# Editing an antibody against a Treponema Hpt domain

The starting design is an antibody Fv, with chains VH and VL, modelled on a mostly helical surface of an Hpt domain-containing protein from Treponema sp. All structures and binding effects here are computed, not measured, and may be mistaken.

Target: MTISDAIQKLMPKPEETLERFSGNQEFLEMFVRKFPEDETIPAVREACQGDDWQKILAAVHTLKGTSGNFGFEALFNACSTVVTAIRAQDYDGARANIPNVLSELDTVCNILAQVE

Starting design: VH: DVQLQESGPSLVKPSQTLSLTCSVTGDSDMVPMVSWIRKFPGNRLEYMGFVFSPAFKFYNPSLKSRISITRDTSKNQYYLDLNSVTTEDTATYYCANFMLDYWGQGTLVTVSA VL: DIVLTQSPATLSVTPGNSVSLSCRASQSVSIQLHWYQQKSHESPRLLIKYADEPVSGIPSRFSGSGSGTDFTLSINSVETEDFGMYFCQQNYIILTTFGGGTKLEIK

The two are predicted to dock like this:
């Protein structure tokens, strides 16, 4: 699929996302193509396998920020739920919602892997 | 609703590392992509670089061997390190978002023996 | 690098008169040209984005025009708070650059 097709699938509000990248479509596309290569992704997967909540918070909060800048709203919301739970010391709630973070992360990466 | 503020030393000796912090405050959950810009005596502005994520950074080629821009998302802080400074690095240093529509107040750094 | 050349370097004006500031790019930057004001002891303030789009809250006396390599910032009926430095900035390529600035001062 084209990068434009992937953007349509992943970004519900692509015009708002484009503005965060200085209105420059080439910048947006360049950064989106690199998202699956970001070291944040394996860091989240590794941290979420353990029970070090500070490590999980750091990794998921970074992914929240990255997904927010790209307008990956489903991934952003999943990350936000886990971050909020950890900050409230609701570790059972955080653990229950980590699978949704990983599932939404996989969805983004799988779509972007199909980009030529 | 997002505010940026620079902090760090106002005086640095030649050959040392200039280290500055940009603190991000506000009620937004979204952490901005942060850029560093400096203004020399005589009003010349120079874009230094930005950080977006651990893998996505850009450094002005004129500074690439000396500059490092990093962040700590748990503290909402971004860091500028400029190695091996000379008196020509005397400037007011700003942090801003990637679009350059939100700027910190700036901090004057003098490099002097 | 994309070099932005601003002219004049200094512009002296009596309040109430109108002025135009020039920015010329060494190669086309399409509409990715933005204008900033910087008053003494203040940070740069974005006035006009994408060549001609005023930022919310900017007085209507400020306007921008141009595309490609030639750009103009116009200030109708200059007010005393308008004196200061004006910079153009391009982000057409990843290495953002600024013009050398125009100082707007009282005549």
């Amino acid at each position: 699929m084209t990068i434009s097709d992937a953007i349509q699938k992943l970004m519900p509000k692509p015009e708002e996302t484009l503005e965060r990248f200085s209105g420059n479509q080439e910048f947006l596309e360049m950064f989106v193509r690199k998202f699956p290569e970001d070291e944040t992704i394996p860091a989240v997967r590794e941290a979420c396998q353990g029970d070090d909540w500070q490590k999980i918070l750091a990794a998921v909060h970074t992914l929240k920020g990255t997904s927010g800048n790209f307008g990956f709203e489903a991934l952003f919301n999943a990350c936000s739920t886990v971050v909020t739970a950890i900050r409230a010391q609701d570790y059972d709630g955080a653990r229950a919602n980590i699978p949704n973070v990983l599932s939404e992360l996989d969805t983004v990466c799988n779509i972007l892997a199909q980009v030529e | 609703d997002v505010q940026l503020q620079e902090s760090g030393p106002s005086l640095v000796k030649p050959s040392q590392t200039l280290s500055l912090t940009c603190s991000v405050t506000g009620d937004s959950d979204m952490v901005p992509m942060v850029s560093w810009i400096r203004k020399f005596p005589g009003n010349r502005l120079e874009y230094m670089g930005f950080v977006f994520s651990p893998a996505f950074k850009f450094y002005n080629p004129s500074l690439k061997s000396r500059i490092s821009i990093t962040r700590d998302t748990s503290k909402n802080q971004y860091y500028l390190d400029l190695n091996s400074v000379t008196t020509e690095d005397t400037a007011t240093y700003y942090c801003a978002n990637f679009m350059l529509d939100y700027w910190g107040q700036g901090t004057l750094v003098t490099v002097s023996a | 690098d994309i070099v932005l050349t601003q002219s004049p370097a200094t512009l002296s004006v009596t309040p109430g008169n109108s002025v135009s500031l020039s920015c010329r790019a060494s190669q086309s930057v399409s509409i990715q040209l933005h204008w900033y004001q910087q008053k003494s002891h203040e940070s740069p303030r974005l006035l006009i984005k994408y060549a001609d789009e005023p930022v919310s809250g900017i007085p209507s006396r400020f306007s921008g025009s141009g595309s490609g390599t030639d750009f103009t910032l116009s200030i109708n009926s200059v007010e005393t708070e308008d004196f200061g430095m004006y910079f153009c900035q391009q982000n057409y390529i990843i290495l953002t650059t600024f013009g050398g600035g125009t100082k707007l001062e009282i005549k």

Numbering runs sequentially along each chain, and residues without a VH or VL label belong to the target. VH lays aromatic side chains against Phe21, Phe27, Phe31, Phe35 and Phe70, while VL meets Glu19, Phe27 and the loop from Ser22 to Asn24. Each trial edits the working design, the best so far.

## Trial 1: VH M30R

Problem: VH Met30, in CDR-H1, rests against Arg20 and Gly68. Does arginine suit this spot?

Solution: Predicted affinity is lower, so methionine stays. The arginine still touches Arg20, and their positive charges probably repel.

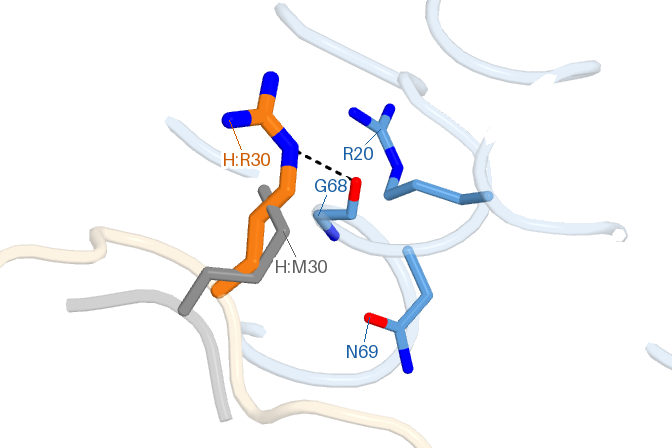
VH M30R near Arg20, Gly68 and Asn69, with the old side chain gray, the new one orange and target residues blue. Dashes in these pictures mark polar contacts in a single prediction; some don't hold up in repeat predictions, and the text doesn't count them.

## Trial 2: VL T96F

Problem: VL Thr96, in CDR-L3, has no consistent target contact. What does a larger phenylalanine do?

Solution: Predicted affinity is about the same, and the edit is dropped. The ring reaches Phe27, but an added contact need not improve a design.

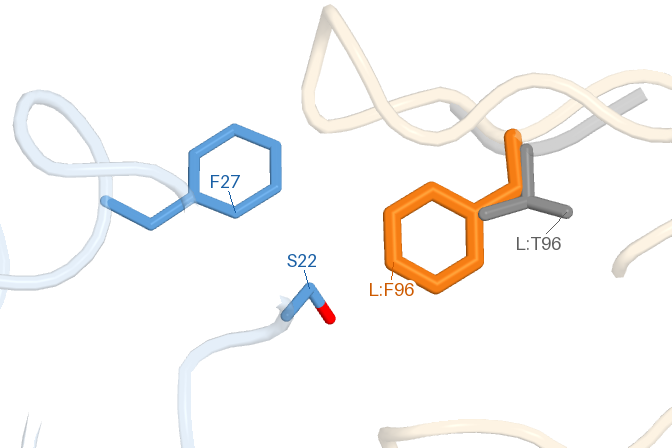
VL T96F with Ser22 and Phe27.

## Trial 3: VL Q32T

Problem: VL Gln32, in CDR-L1, hydrogen-bonds to the Ser22 backbone. How does threonine compare?

Solution: The calculation strongly disfavors it. Threonine seems too short to reach the loop, and VL Tyr50 and VH Met99 also lose contact with Glu19.

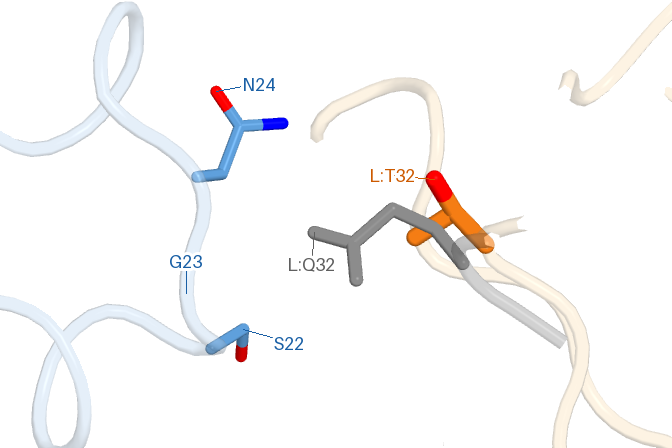
VL Q32T with Ser22, Gly23 and Asn24.

## Trial 4: VL I94N

Problem: VL Ile94, in CDR-L3, leans on Phe27. What if it becomes asparagine?

Solution: The variant is predicted to bind much more weakly. Asparagine still touches Phe27, but a polar amide is probably a poor partner for that ring. Hydrogen bonds to Glu19 and Asn24 disappear elsewhere.

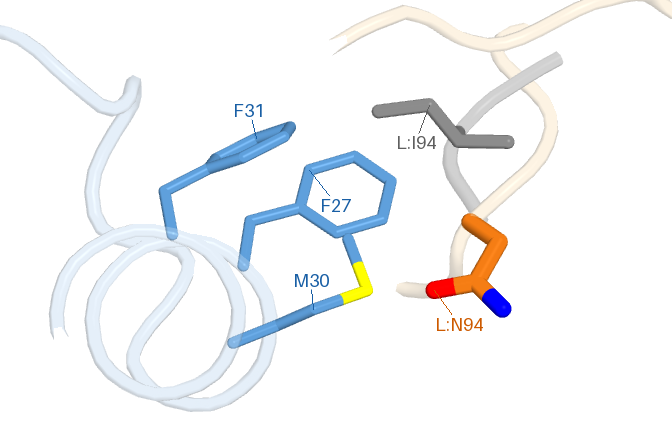
VL I94N with Phe27, Met30 and Phe31.

## Trial 5: VL Y92M

Problem: VL Tyr92, in CDR-L3, hydrogen-bonds to Asn24 through its backbone. Does a switch to methionine matter?

Solution: The calculation has no clear preference, so tyrosine stays. The bond survives, presumably because it needs no particular side chain.

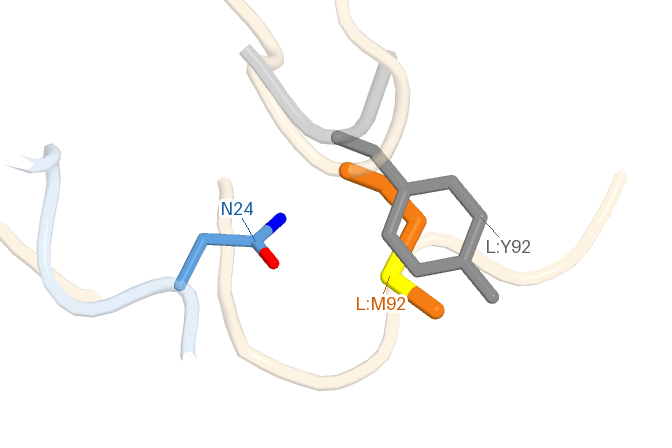
VL Y92M with Asn24.

## Trial 6: VL N91I

Problem: VL Asn91, in CDR-L3, hydrogen-bonds to Ser22 and, through its backbone, to Asn24. How does isoleucine fare?

Solution: Predicted affinity is lower. Isoleucine touches Ser22 but makes neither bond, suggesting that its branched bulk disturbs the fit against the loop.

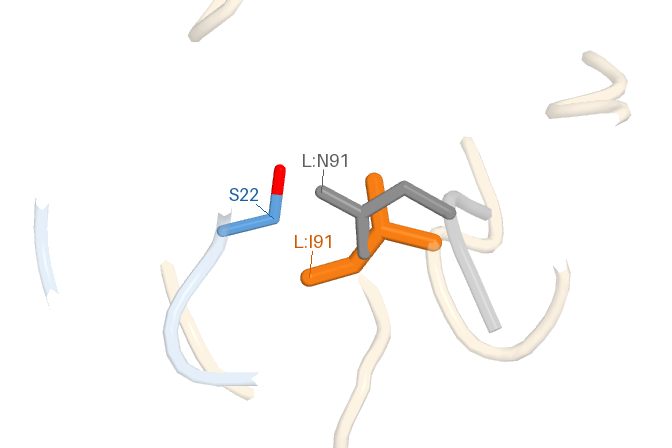
VL N91I with Ser22.

## Trial 7: VL N91A

Problem: What if VL Asn91, with its bonds to Ser22 and Asn24, becomes alanine instead?

Solution: This variant is predicted to bind more tightly and becomes the working design. Alanine gives up the Ser22 bond but keeps the backbone bond to Asn24. Small size may ease the fit, though the contacts do not clearly explain the gain.

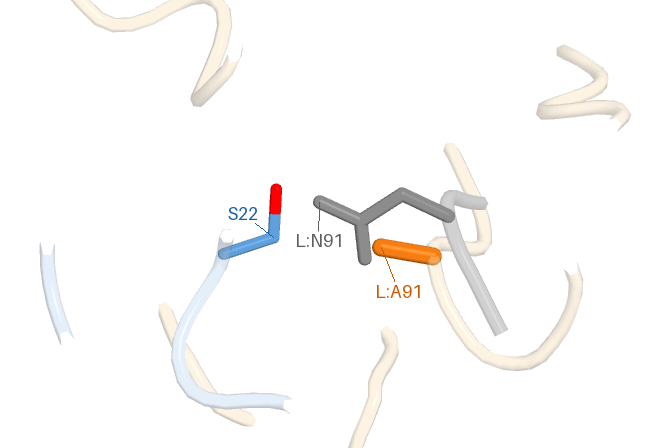
VL N91A with Ser22.

## Trial 8: VH M30R

Problem: VH Met30 still lies against Arg20 and Gly68. How does arginine fare with VL Ala91 present?

Solution: The calculation again disfavors it. A new hydrogen bond to the Gly68 backbone apparently cannot offset repulsion from Arg20.

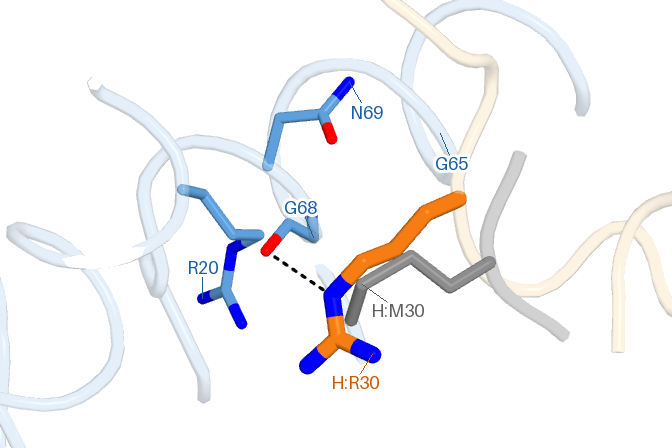
VH M30R with Arg20, Gly65, Gly68 and Asn69.

## Trial 9: VH F98R

Problem: VH Phe98, in CDR-H3, nestles against Phe21 and Phe27. What follows from placing arginine here?

Solution: Predicted affinity is far lower. Arginine keeps Phe27 but loses Phe21, and VL Tyr50 lets go of Glu19 and Ser22. Burying a charge among these rings is probably costly.

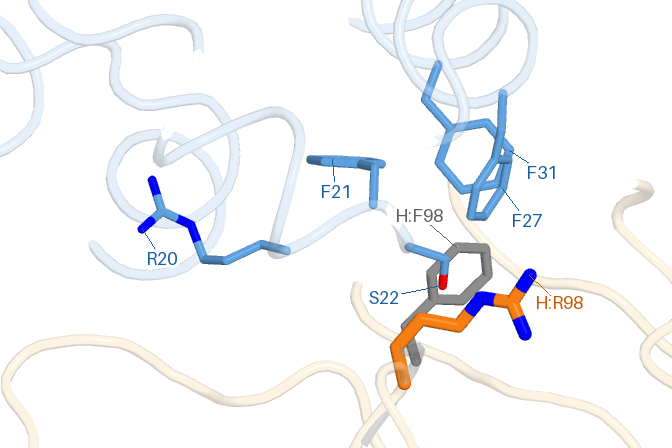
VH F98R with Arg20, Phe21, Ser22, Phe27 and Phe31.

## Trial 10: VH M99S

Problem: VH Met99, in CDR-H3, now touches Glu19 and Ser22. How does a small, polar serine compare?

Solution: Predicted affinity is higher, and the edit joins the working design. Serine hydrogen-bonds to the backbone of Glu19, Arg20 and Ser22, whose polar groups likely suit a hydroxyl better than a greasy chain.

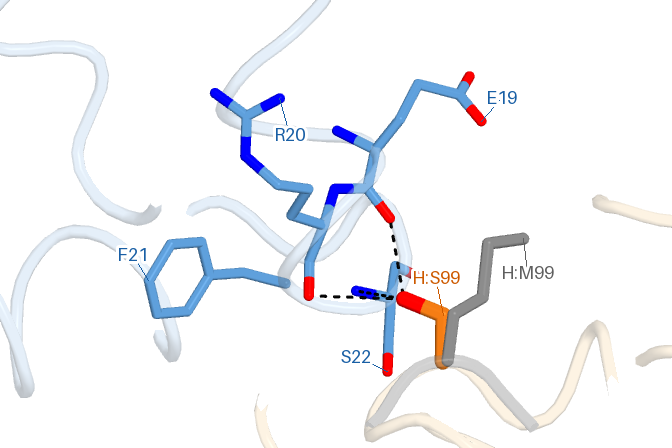
VH M99S with Glu19, Arg20, Phe21 and Ser22.

## Trial 11: VH S99W

Problem: VH Ser99 holds that backbone stretch from Glu19 to Ser22. What happens with tryptophan?

Solution: The edit is strongly disfavored by the calculation. No reliable bound arrangement emerges, so the new contacts are unknown. The large ring may not fit where serine does.

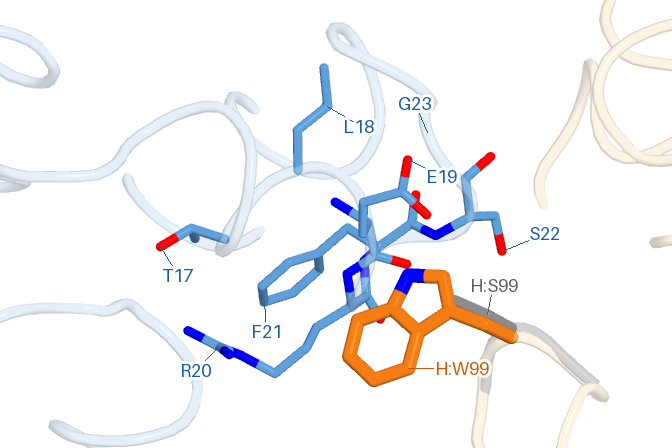
VH S99W overlaid on the earlier design's pose, with the target from Thr17 to Gly23.

## Trial 12: VH M33R and VL A91I

Problem: VH Met33, in CDR-H1, touches Phe21, and the VL Ala91 backbone bonds to Asn24. What if they become arginine and isoleucine, respectively?

Solution: Predicted affinity is much lower, and the complex cannot be modelled with confidence. Isoleucine was already disfavored here, and arginine may sit poorly beside Phe21, but their shares cannot be separated.

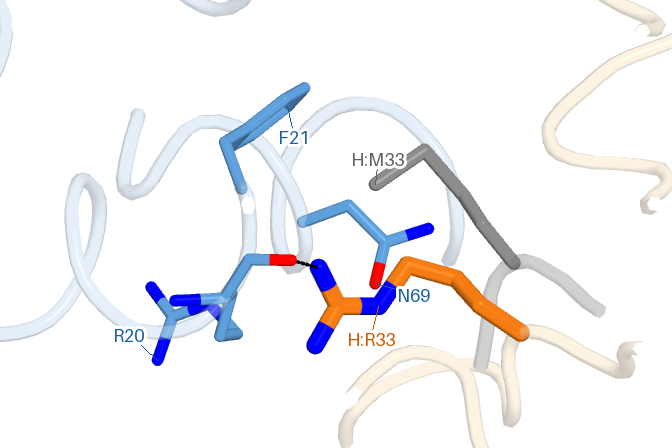
VH M33R with Arg20, Phe21 and Asn69.

## Trial 13: VH M33F

Problem: Does VH Met33, lying against Phe21, gain or lose by becoming phenylalanine?

Solution: Predicted affinity barely moves, so methionine stays. The ring keeps Phe21, and the residue adds packing and a backbone hydrogen bond to Asn69. Losing the salt bridge from VH Asp29 to Lys64 may cancel those gains.

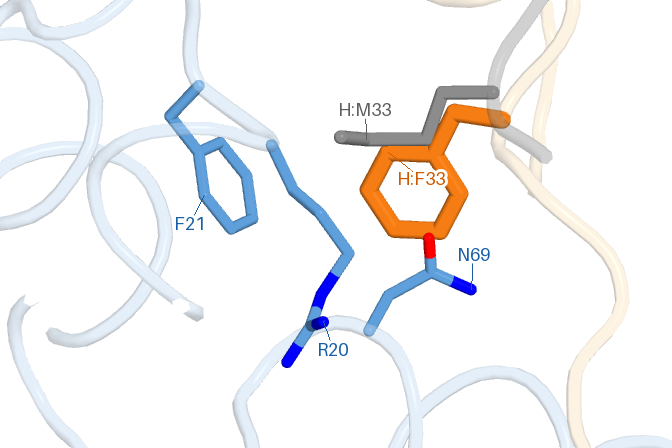
VH M33F with Arg20, Phe21 and Asn69.

## Trial 14: VH F50Y

Problem: VH Phe50, in CDR-H2, contacts Phe31. What does tyrosine's added hydroxyl change?

Solution: The two are predicted to bind about equally, and the edit is set aside. Tyrosine also meets Phe31, suggesting that the shared ring does the work.

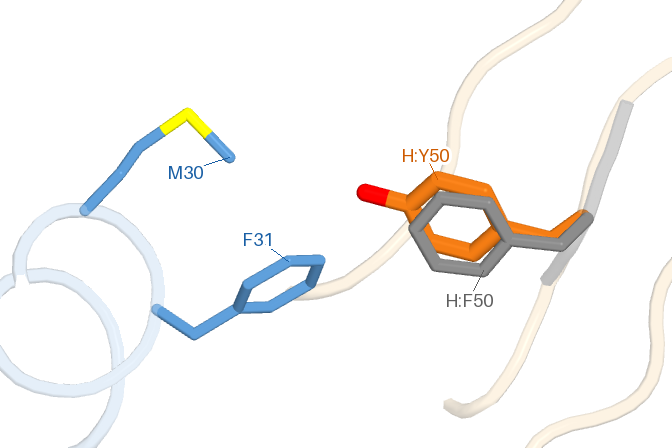
VH F50Y with Met30 and Phe31.

## Trial 15: VH P54S and VL I94M

Problem: VH Pro54, in CDR-H2, touches Glu39, while VL Ile94 now contacts the target's Phe27, Met30 and Phe31. How do serine and methionine fare in their respective places?

Solution: The calculation favors the pair, and both enter the working design. Serine hydrogen-bonds to Asp38 and the Glu39 backbone, while methionine keeps the same hydrophobic partners. Elsewhere, VH Asp29 gains bonds to Lys64 and Ser80. Serine offers hydrogen-bond donors that proline lacks, and flexible methionine may settle better, but neither edit can be credited alone.

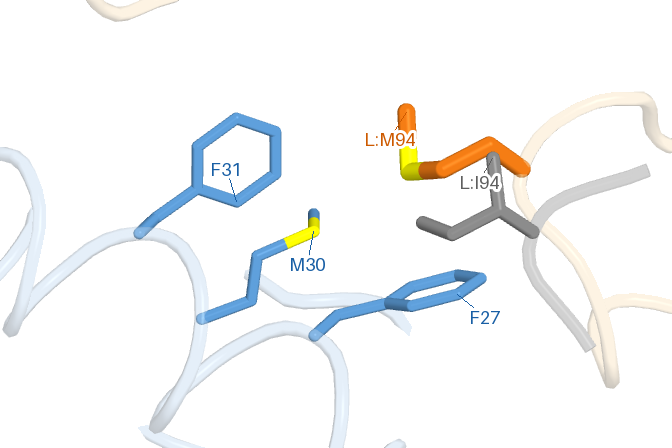
VL I94M with Phe27, Met30 and Phe31.

## Trial 16: VL Q32L

Problem: VL Gln32 now bonds to the Gly23 backbone and touches Asn24. What does leucine do here?

Solution: Predicted affinity is roughly unchanged, so glutamine stays. Leucine lacks the bond but lies against Gly23 and Asn24. VL Tyr50 loses Glu19, as it does with threonine, so continued contact with the loop may explain why leucine is tolerated.

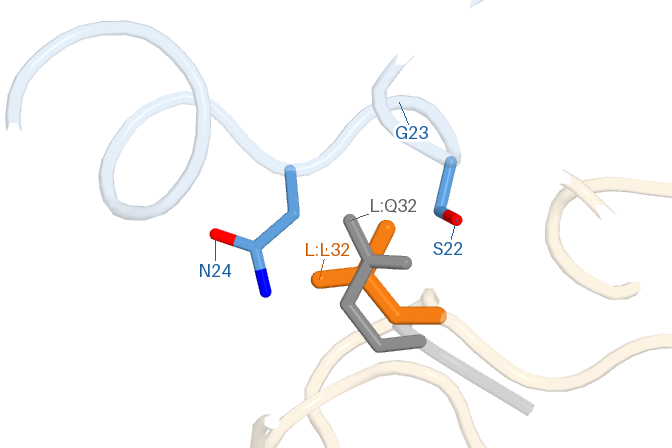
VL Q32L with Ser22, Gly23 and Asn24.

## Trial 17: VH P32A and VH M33F

Problem: In CDR-H1, VH Pro32 grazes Asn69, and VH Met33 now rests against it. What if they become alanine and phenylalanine?

Solution: The variant is predicted to bind more weakly. Alanine contacts Asn69 and bonds to it through its backbone, while phenylalanine meets Phe21 and Phe31. However, VH Asp29 loses its hydrogen bonds to Lys64 and Ser80. Together, the edits may reshape the loop unfavorably.

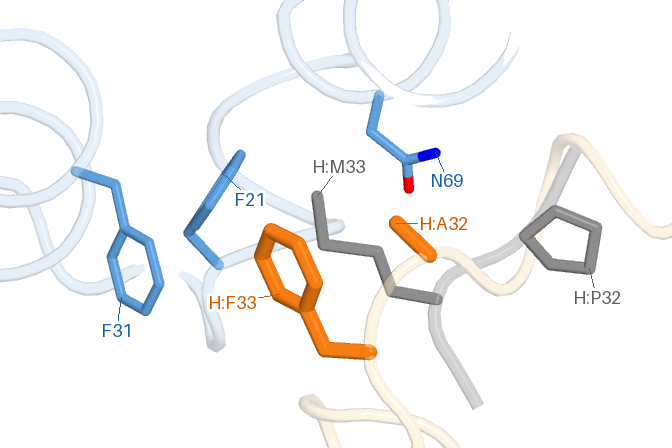
VH P32A and VH M33F with Phe21, Phe31 and Asn69.

## The resulting design

The best design carries VH P54S, VH M99S, VL N91A and VL I94M. Its interface is confidently modelled, and its predicted affinity is far higher than the starting design's.

Final design: VH: DVQLQESGPSLVKPSQTLSLTCSVTGDSDMVPMVSWIRKFPGNRLEYMGFVFSSAFKFYNPSLKSRISITRDTSKNQYYLDLNSVTTEDTATYYCANFSLDYWGQGTLVTVSA VL: DIVLTQSPATLSVTPGNSVSLSCRASQSVSIQLHWYQQKSHESPRLLIKYADEPVSGIPSRFSGSGSGTDFTLSINSVETEDFGMYFCQQAYIMLTTFGGGTKLEIK

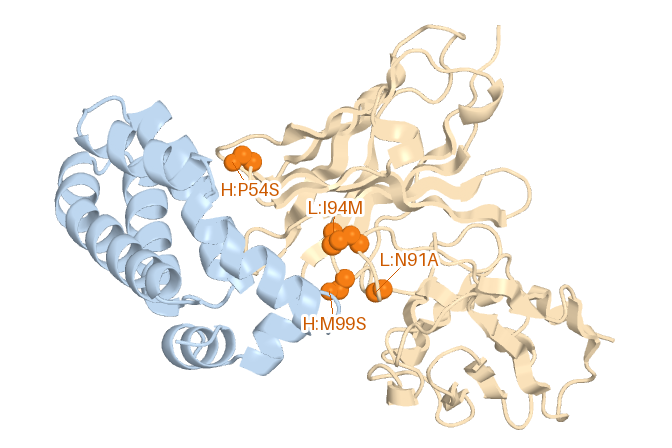
The final complex, with the target pale blue, the binder pale orange and the changed side chains as orange spheres.

## What this target wants

The predictions favor hydrophobic side chains against the target's phenylalanine cluster: aromatic rings at VH 50, 56 and 98, and methionine or isoleucine at VL 94. Around that patch they favor polar partners, with VH Ser99 on the backbone near Glu19 and, tested only in a pair, VH Ser54 at Asp38. VH Asp29 at Lys64, and VL Lys49 and VL Tyr50 at Glu19, also support the modelled interface, though no trial edits them.

Beside the Ser22 loop, the predictions favor a small alanine at VL 91 and enough length at VL 32 to keep contact. They disfavor arginine at VH 30 or VH 98, asparagine at VL 94, and bulk at VL 91 or VH 99.